Interviewer: How does a nanobody grip a site where greasy helical leucines lie beside a charged strand and a loop bearing histidine? That is the problem posed by the phosphocarrier protein HPr from the Terrabacteria group.

The target sequence is: MRVETIIKHEIGLHARPAAMFVQSASKYQADICVTYNGKEANGKSLLSVLGLGITKNAPITIHAVGQDSQAALQELQALIDGNFGE

The starting nanobody is: QVQLVESGGGLVQAGGSLRLSCAASERSFSIAVMGWFRQAPGKEREFVAAIRRSDGSTDYADSVKGRFTISRDNNKNTISLQMNSLKPEDTAVYYCAATTPFRRGGRTGFKEHWGQGTQVTVSS

Backbone model:
């Protein structure tokens, strides 16, 4: 399963937004992968997500594979849509 | 295989400072991000700070922001963590970590590498 979305946070997917994303993703059994500009990162690895260099208004794809993949993608999309609670 | 070696840990009084260093075994320009994590006894490993190779941008955990500074030397394979205004809560084993890119199915992924850790103890 996958979703395409846009990171609208002023600093992109870095610092607290990145930490919140990884924390949320880590609650699920599904393998979660984030792709941006032809690069991919383990969505449960903060260092790998930071390596993507996701900036404001970046289009990204989130892939999830596993029994709870739909729930994972729904939570992550909601987090992004809510601008990481900001 | 990238090997990471931490140094600079030790015992310091609260309010004091320490500077950690981490050297990568290879002079590879493929390292994408380097950073620090820490683990106190009986607790989960937590993020401290990271620095991206490409533009030098940094990320910090809220608990250390304003007190800790991550930096990279001009050779790009060594990072430092300047830790000021240390508190007993900063007591932990500090691990250096790095990511390297690899190709998979026409995409570039990241592989993580970890050091053995260096002990930091802050006495009250």
């Amino acid at each position: 399963m996958r979703v395409e979305t846009i990171i609208k946070h002023e600093i992109g997917l870095h610092a607290r937004p990145a930490a919140m994303f990884v924390q949320s993703a880590s609650k699920y059994q599904a393998d979660i992968c984030v792709t941006y500009n032809g690069k991919e990162a383990n969505g449960k690895s903060l260092l790998s997500v930071l390596g993507l260099g996701i900036t404001k208004n970046a289009p990204i794809t989130i892939h999830a594979v596993g029994q709870d993949s739909q729930a994972a993608l729904q939570e992550l999309q909601a987090l992004i849509d809510g601008n990481f609670g900001e | 295989q990238v090997q990471l070696v931490e140094s600079g840990g030790g015992l310091v009084q609260a309010g004091g400072s320490l500077r950690l260093s981490c050297a990568a075994s290879e002079r590879s320009f493929s390292i994408a991000v380097m950073g620090w994590f820490r683990q106190a006894p009986g607790k989960e490993r937590e993020f401290v700070a990271a620095i991206r190779r490409s533009d030098g941008s940094t990320d910090y955990a809220d608990s250390v922001k304003g007190r800790f500074t991550i930096s990279r030397d001009n050779n790009k394979n060594t990072i430092s963590l300047q830790m000021n205004s240390l508190k007993p809560e900063d007591t932990a084993v500090y691990y250096c970590a790095a990511t390297t890119p690899f190709r998979r199915g026409g995409r570039t992924g990241f592989k993580e590498h970890w050091g053995q850790g260096t002990q930091v103890t802050v006495s009250s």

Designer: It has to cover the hydrocarbon while satisfying the polar groups nearby. Every structure and outcome here comes from prediction, with no affinity measured. Numbering is sequential along each chain, not an antibody scheme.

Initially, binder Val33 and Thr99 rest against target Leu47, and framework Phe47 covers target Leu46 and Leu50. Asp59 in CDR2 hydrogen-bonds to the backbone of target Ala15, while CDR3 runs along the strand around target Glu40.

Interviewer: What does Ala32Asp + Gly109His do?

Designer: It is predicted to strengthen binding greatly and becomes the incumbent. In CDR3, His109 lies against target Glu40, which glycine only grazes, while Asp32 in CDR1 just reaches target Gly51. Binder Arg52 gains contact with Gly51, and Phe110 trades that residue for target Lys39. Fuller coverage of the strand may help, but the two changes share the credit.

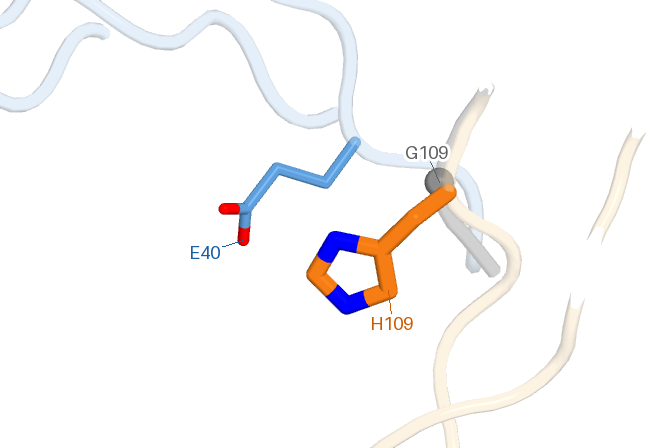
Gly109His beside target Glu40, with the old side chain gray, the new one orange and target residues blue. The close-ups each come from a single predicted structure, whose polar contacts are dashed; the text follows the consensus of the predictions, so the two can differ.

Interviewer: And Gly56Arg + Thr99Val?

Designer: The pair is predicted to be tolerated, without gain, so the incumbent stays. Position 56 in CDR2 finds no lasting partner either way. Val99, similar in shape to threonine, keeps its contact with target Leu47, though binder Val33 loses its own.

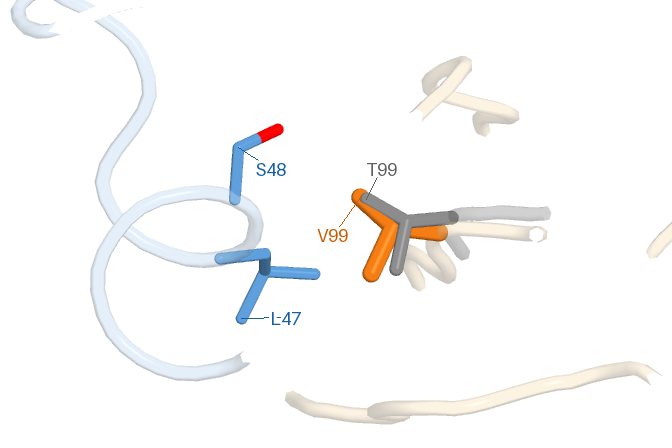
Thr99Val with target Leu47 and Ser48.

Interviewer: How about Ala98Phe + His109Asn?

Designer: Computed binding goes down sharply. In CDR3, position 98 still only brushes target Leu47, and Asn109 still meets target Glu40. The contacts do not explain the loss.

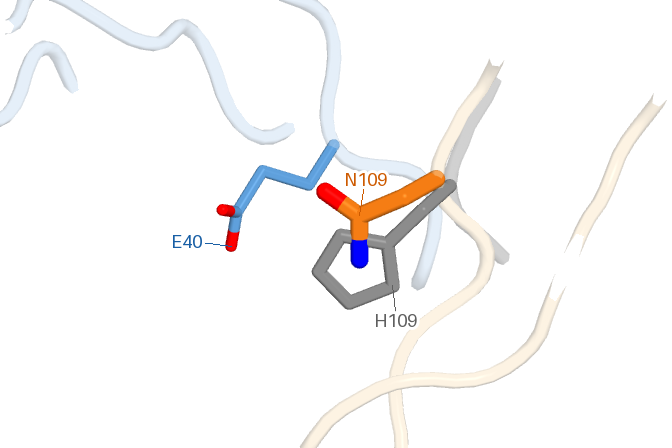
His109Asn beside target Glu40.

Interviewer: What happens with Arg52Tyr + Arg107Lys?

Designer: Predicted affinity is much lower. Tyr52 in CDR2 leaves target Gly51 for His14 and Leu50, hydrogen-bonding to the histidine, while binder Asp59 loses Leu50. Lys107 in CDR3 keeps the salt bridge to target Glu40 but gives up Thr35 and Gly38. Either rearrangement could be costly.

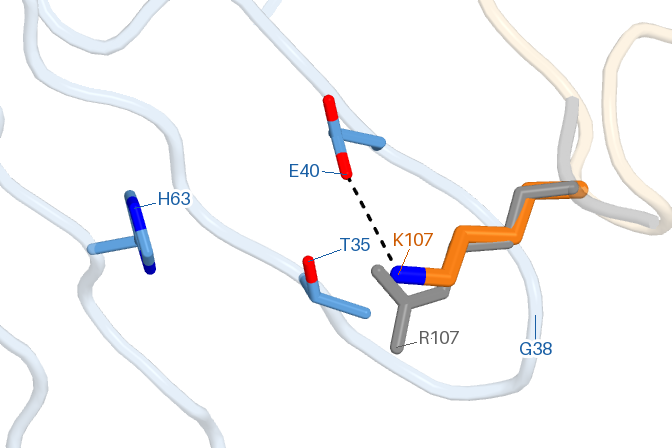
Arg107Lys with target Thr35, Gly38, Glu40 and His63.

Interviewer: And Val33Trp + Thr99Tyr?

Designer: That candidate scores far below the incumbent. Both original residues touch target Leu47, and two large rings may overcrowd that spot, but no reliable binding arrangement emerges to confirm it.

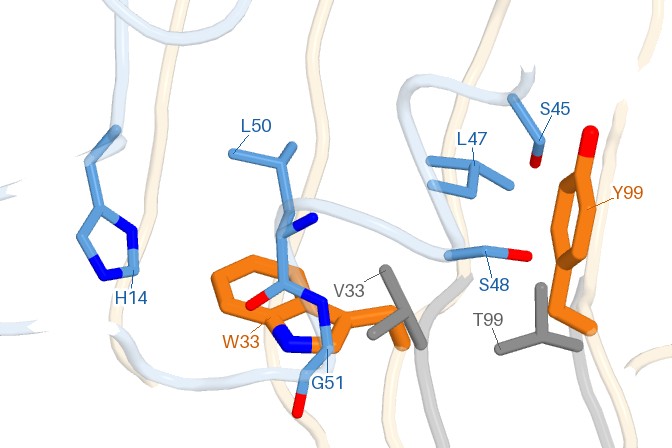
Val33Trp + Thr99Tyr laid onto the earlier pose, near target Leu47, Ser48, Leu50 and Gly51.

Interviewer: What of Gly35Phe + Asp59Ile?

Designer: It is predicted to be very damaging, and the binder's placement becomes uncertain. Isoleucine cannot reproduce aspartate's hydrogen bond to the target's Ala15 backbone. Gly35 in CDR1 skims target Leu47 and may leave little room for a ring.

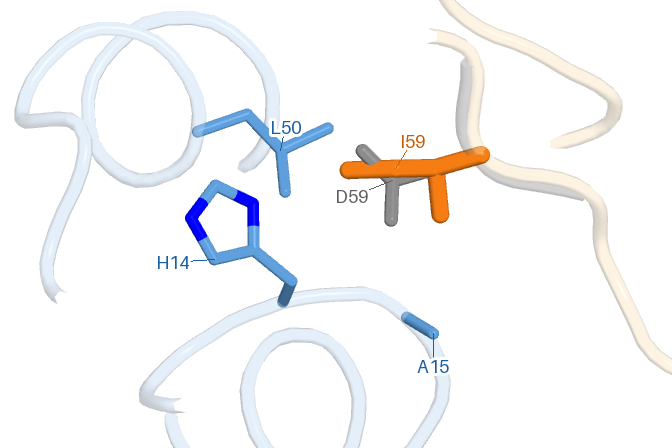
Asp59Ile laid onto the earlier pose, with target His14, Ala15 and Leu50.

Interviewer: And Gly35Arg + Arg107Tyr?

Designer: This is predicted to weaken binding greatly. Arg35 reaches target Leu47 and hydrogen-bonds to Ser48, but the binder sits differently, and Tyr107 keeps none of arginine's contacts. New contacts need not compensate for a rearranged interface.

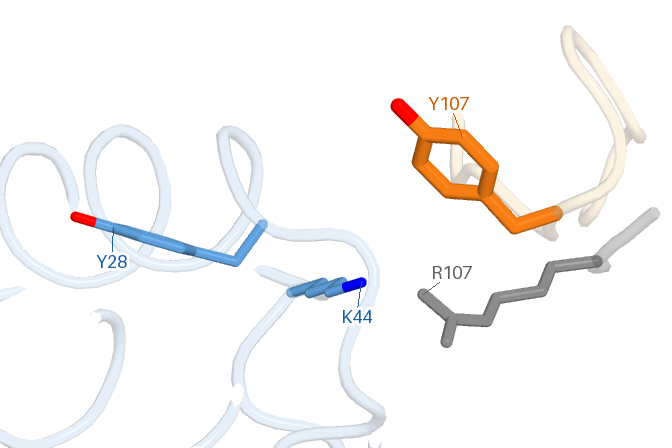
Arg107Tyr with the old binder laid onto the new pose, near target Tyr28 and Lys44.

Interviewer: How does Arg52Glu + Phe110Tyr fare?

Designer: Computed binding goes down. Glu52 removes a positive charge near target Lys39, but loses Gly51 and only grazes His14 and Leu50. Tyr110 keeps phenylalanine's partners. The lost packing or the added hydroxyl could be responsible.

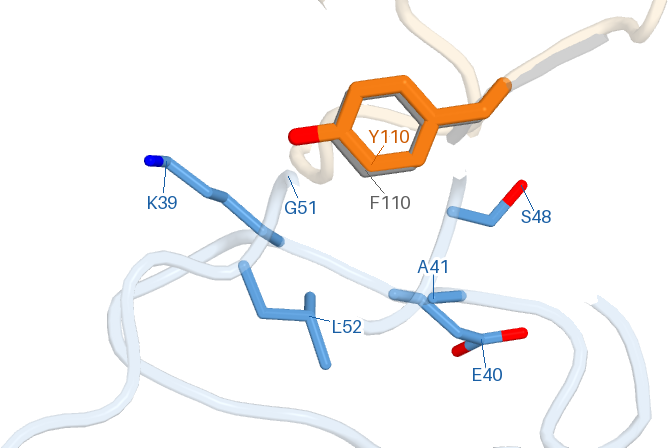
Phe110Tyr among target Lys39, Glu40, Ala41 and Ser48.

Interviewer: What about Arg52Lys + Thr108Val?

Designer: Predicted affinity is higher, and both changes carry forward. Lys52 remains near the like charge of target Lys39, but now hydrogen-bonds to the Gly51 backbone. Val108 preserves the main-chain hydrogen bonds to target Gly38 and Glu40 and still leans on Lys39. The new bond may help, as may valine's preference for extended backbones.

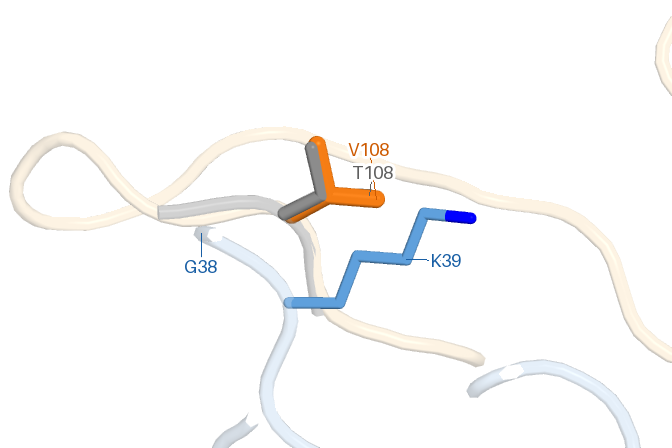
Thr108Val beside target Gly38 and Lys39.

Interviewer: And Ala50Tyr + Arg107Thr?

Designer: It scores level with the incumbent, which stays. Tyr50 in CDR2 reaches further than alanine, bonding to the target's Ala15 backbone and covering Leu50. Thr107 touches target Lys39 but forfeits the Glu40 salt bridge, and binder Lys52 moves its bond to target Leu50. Gains and losses may cancel.

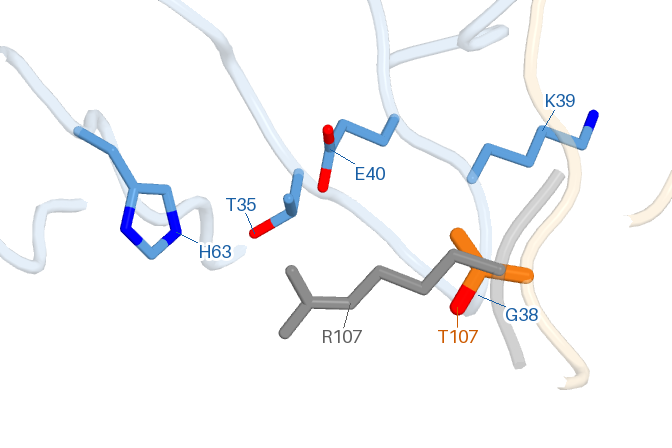
Arg107Thr with target Thr35, Gly38, Lys39 and Glu40.

Interviewer: What about Val33Phe + Arg107Thr?

Designer: Computed binding is essentially unchanged, so neither change is kept. Phe33 extends from target Leu47 to Leu50 and Gly51, but binder Lys52 loses its hydrogen bond, and Thr107 again exchanges the salt bridge for contact with target Lys39.

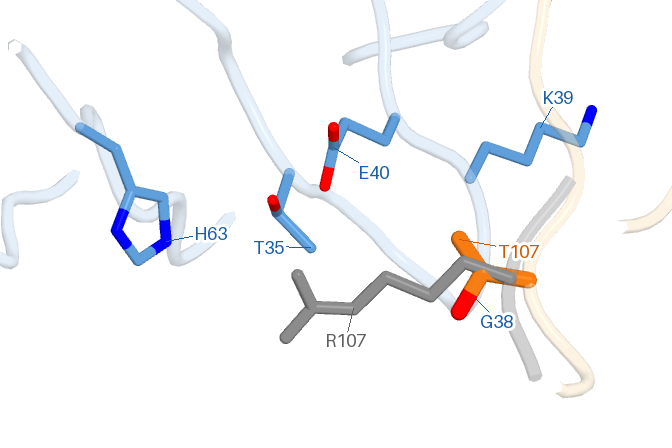
Arg107Thr in this candidate, near target Gly38, Lys39 and Glu40.

Interviewer: And Pro101Ala + Arg107Leu?

Designer: This is predicted to be advantageous and becomes the incumbent. Leu107 lies against target Gly38 and Glu40, so the salt bridge appears dispensable. Position 101 makes no persistent contact before or after, although removing proline could relax CDR3. Their contributions cannot be separated.

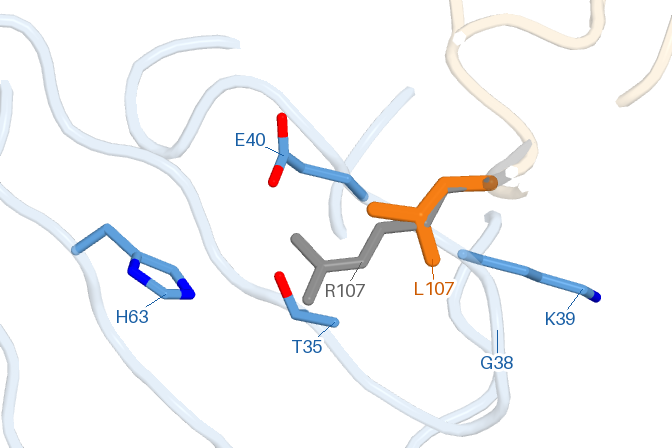
Arg107Leu with target Thr35, Gly38, Lys39 and Glu40.

Interviewer: How does Val33Phe + Val108Leu compare?

Designer: It scores far below the incumbent. Phe33 touches only target Leu47, as valine does, while Leu108 loses the backbone bonds and its contact with target Lys39. Since Phe33 appears in a tolerated pair, suspicion falls on leucine, which lacks valine's branching next to the backbone.

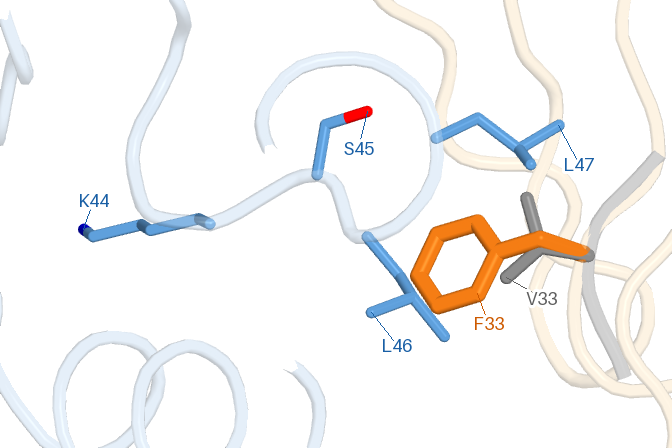
Val33Phe with the old binder laid onto the new pose, near target Lys44, Ser45, Leu46 and Leu47.

Interviewer: What does Asp32Tyr + Lys52Arg do?

Designer: It is predicted to weaken binding. Tyr32 gains a hydrogen bond to target Ser48, and Arg52 bonds to the backbone of target Leu50 instead of Gly51. However, binder Asp59 releases target Ala15, and Thr99 leaves target Leu47, which may outweigh the additions.

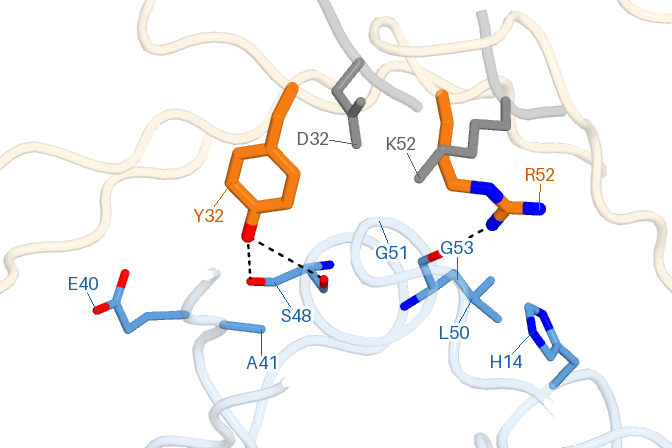
Asp32Tyr + Lys52Arg near target Ser48, Leu50, Gly51 and Gly53.

Interviewer: And Val33Ile + Phe110Arg?

Designer: Predicted affinity is far lower. Ile33 adds contact with target Leu50 and Gly51, but Arg110 loses the ring's packing against target Glu40 and Ala41 and brings positive charge near Lys39. This niche between strand and helix probably prefers an uncharged ring.

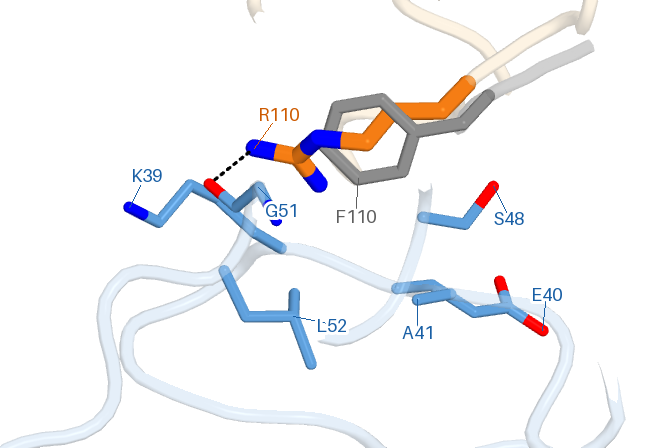
Phe110Arg among target Lys39, Glu40, Ala41, Ser48, Gly51 and Leu52.

Interviewer: What about Asp59Glu + Thr99Arg?

Designer: Computed binding goes down steeply, with no dependable placement of the binder. Glutamate may overshoot aspartate's fit against target His14 and Ala15, and arginine would put bulk and charge beside target Leu47.

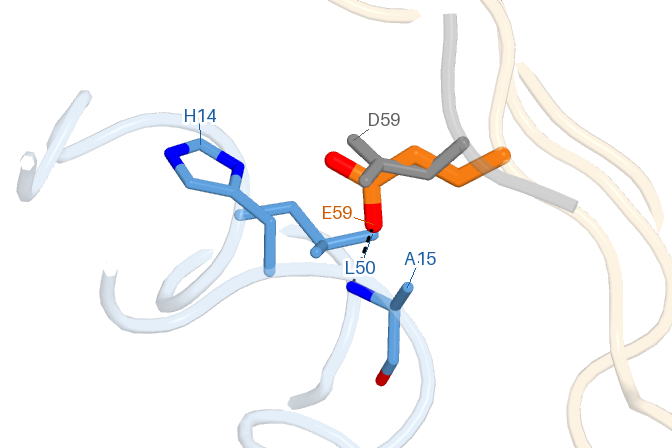
Asp59Glu with target His14, Ala15 and Leu50.

Interviewer: And Val108Thr + Glu112Asp?

Designer: The pair is predicted to be damaging. Thr108 keeps the backbone bonds. Asp112 in CDR3 hydrogen-bonds to target Ser48 as well as Ser45 but no longer packs against Ser45, and binder Val33 loses target Leu47. Packing may matter more here than an extra bond.

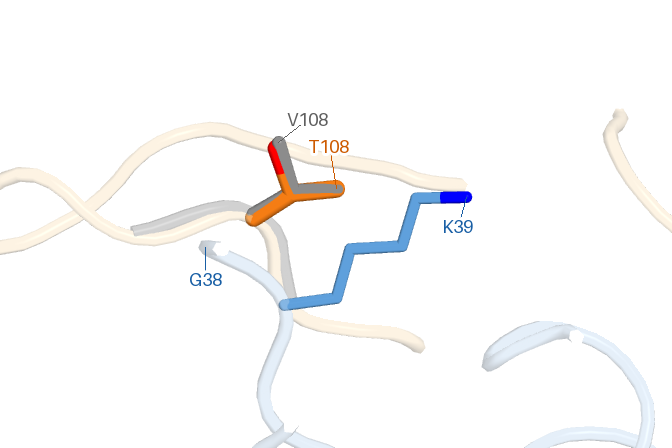
Val108Thr beside target Gly38 and Lys39.

Interviewer: How about Asp59Asn + Val108Pro?

Designer: It scores far below the incumbent. The binder shifts, and Asn59 abandons target His14 and Ala15 for the Leu50 backbone. Pro108 loses the main-chain pairing with target Gly38 and Glu40, plausibly because proline has no amide hydrogen to donate.

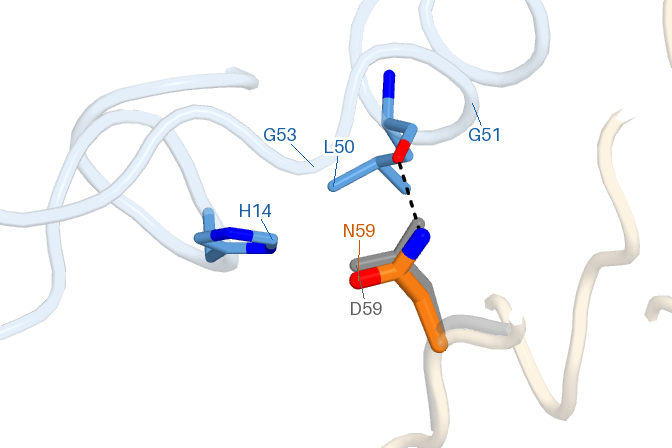
Asp59Asn with the old binder laid onto the new pose, near target His14, Leu50, Gly51 and Gly53.

Interviewer: Which design comes out best overall?

Designer: The one carrying Ala32Asp + Arg52Lys + Pro101Ala + Arg107Leu + Thr108Val + Gly109His. Its interface is confidently modelled, and its predicted binding is far stronger than at the start.

Its sequence is: QVQLVESGGGLVQAGGSLRLSCAASERSFSIDVMGWFRQAPGKEREFVAAIKRSDGSTDYADSVKGRFTISRDNNKNTISLQMNSLKPEDTAVYYCAATTAFRRGGLVHFKEHWGQGTQVTVSS

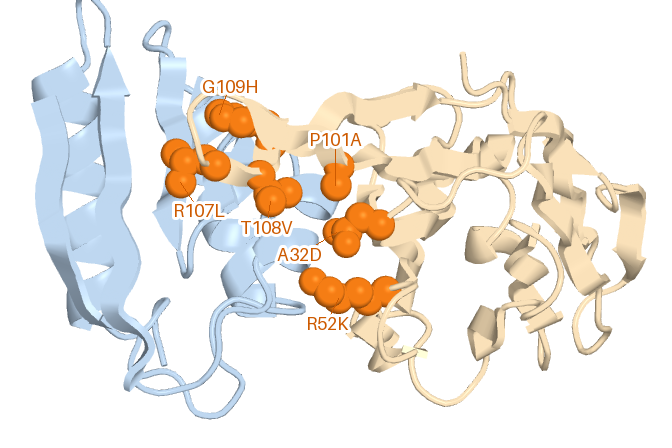
The final complex, with the target pale blue, the binder pale orange and side chains that differ from the start as orange spheres.

Interviewer: So what does this target want from a binder?

Designer: Along the target's strand, the predictions favor backbone pairing through a beta-branched residue at binder position 108, with valine in the best design, followed by histidine at 109 and phenylalanine at 110. Leucine serves at 107 without a salt bridge. Over target Leu46 and Leu47, they favor compact binder residues Val33 and Thr99 alongside framework Phe37 and Phe47. The polar anchors are binder Asp59 against target His14 and Ala15, Lys52 against the target's Gly51 backbone, and Glu112 against target Ser45.

Because the changes come in pairs, the cautions are inferences. The predictions disfavor bulk at binder positions 35 and 99, replacing Asp59, positive charge at 110, and leucine or proline at 108.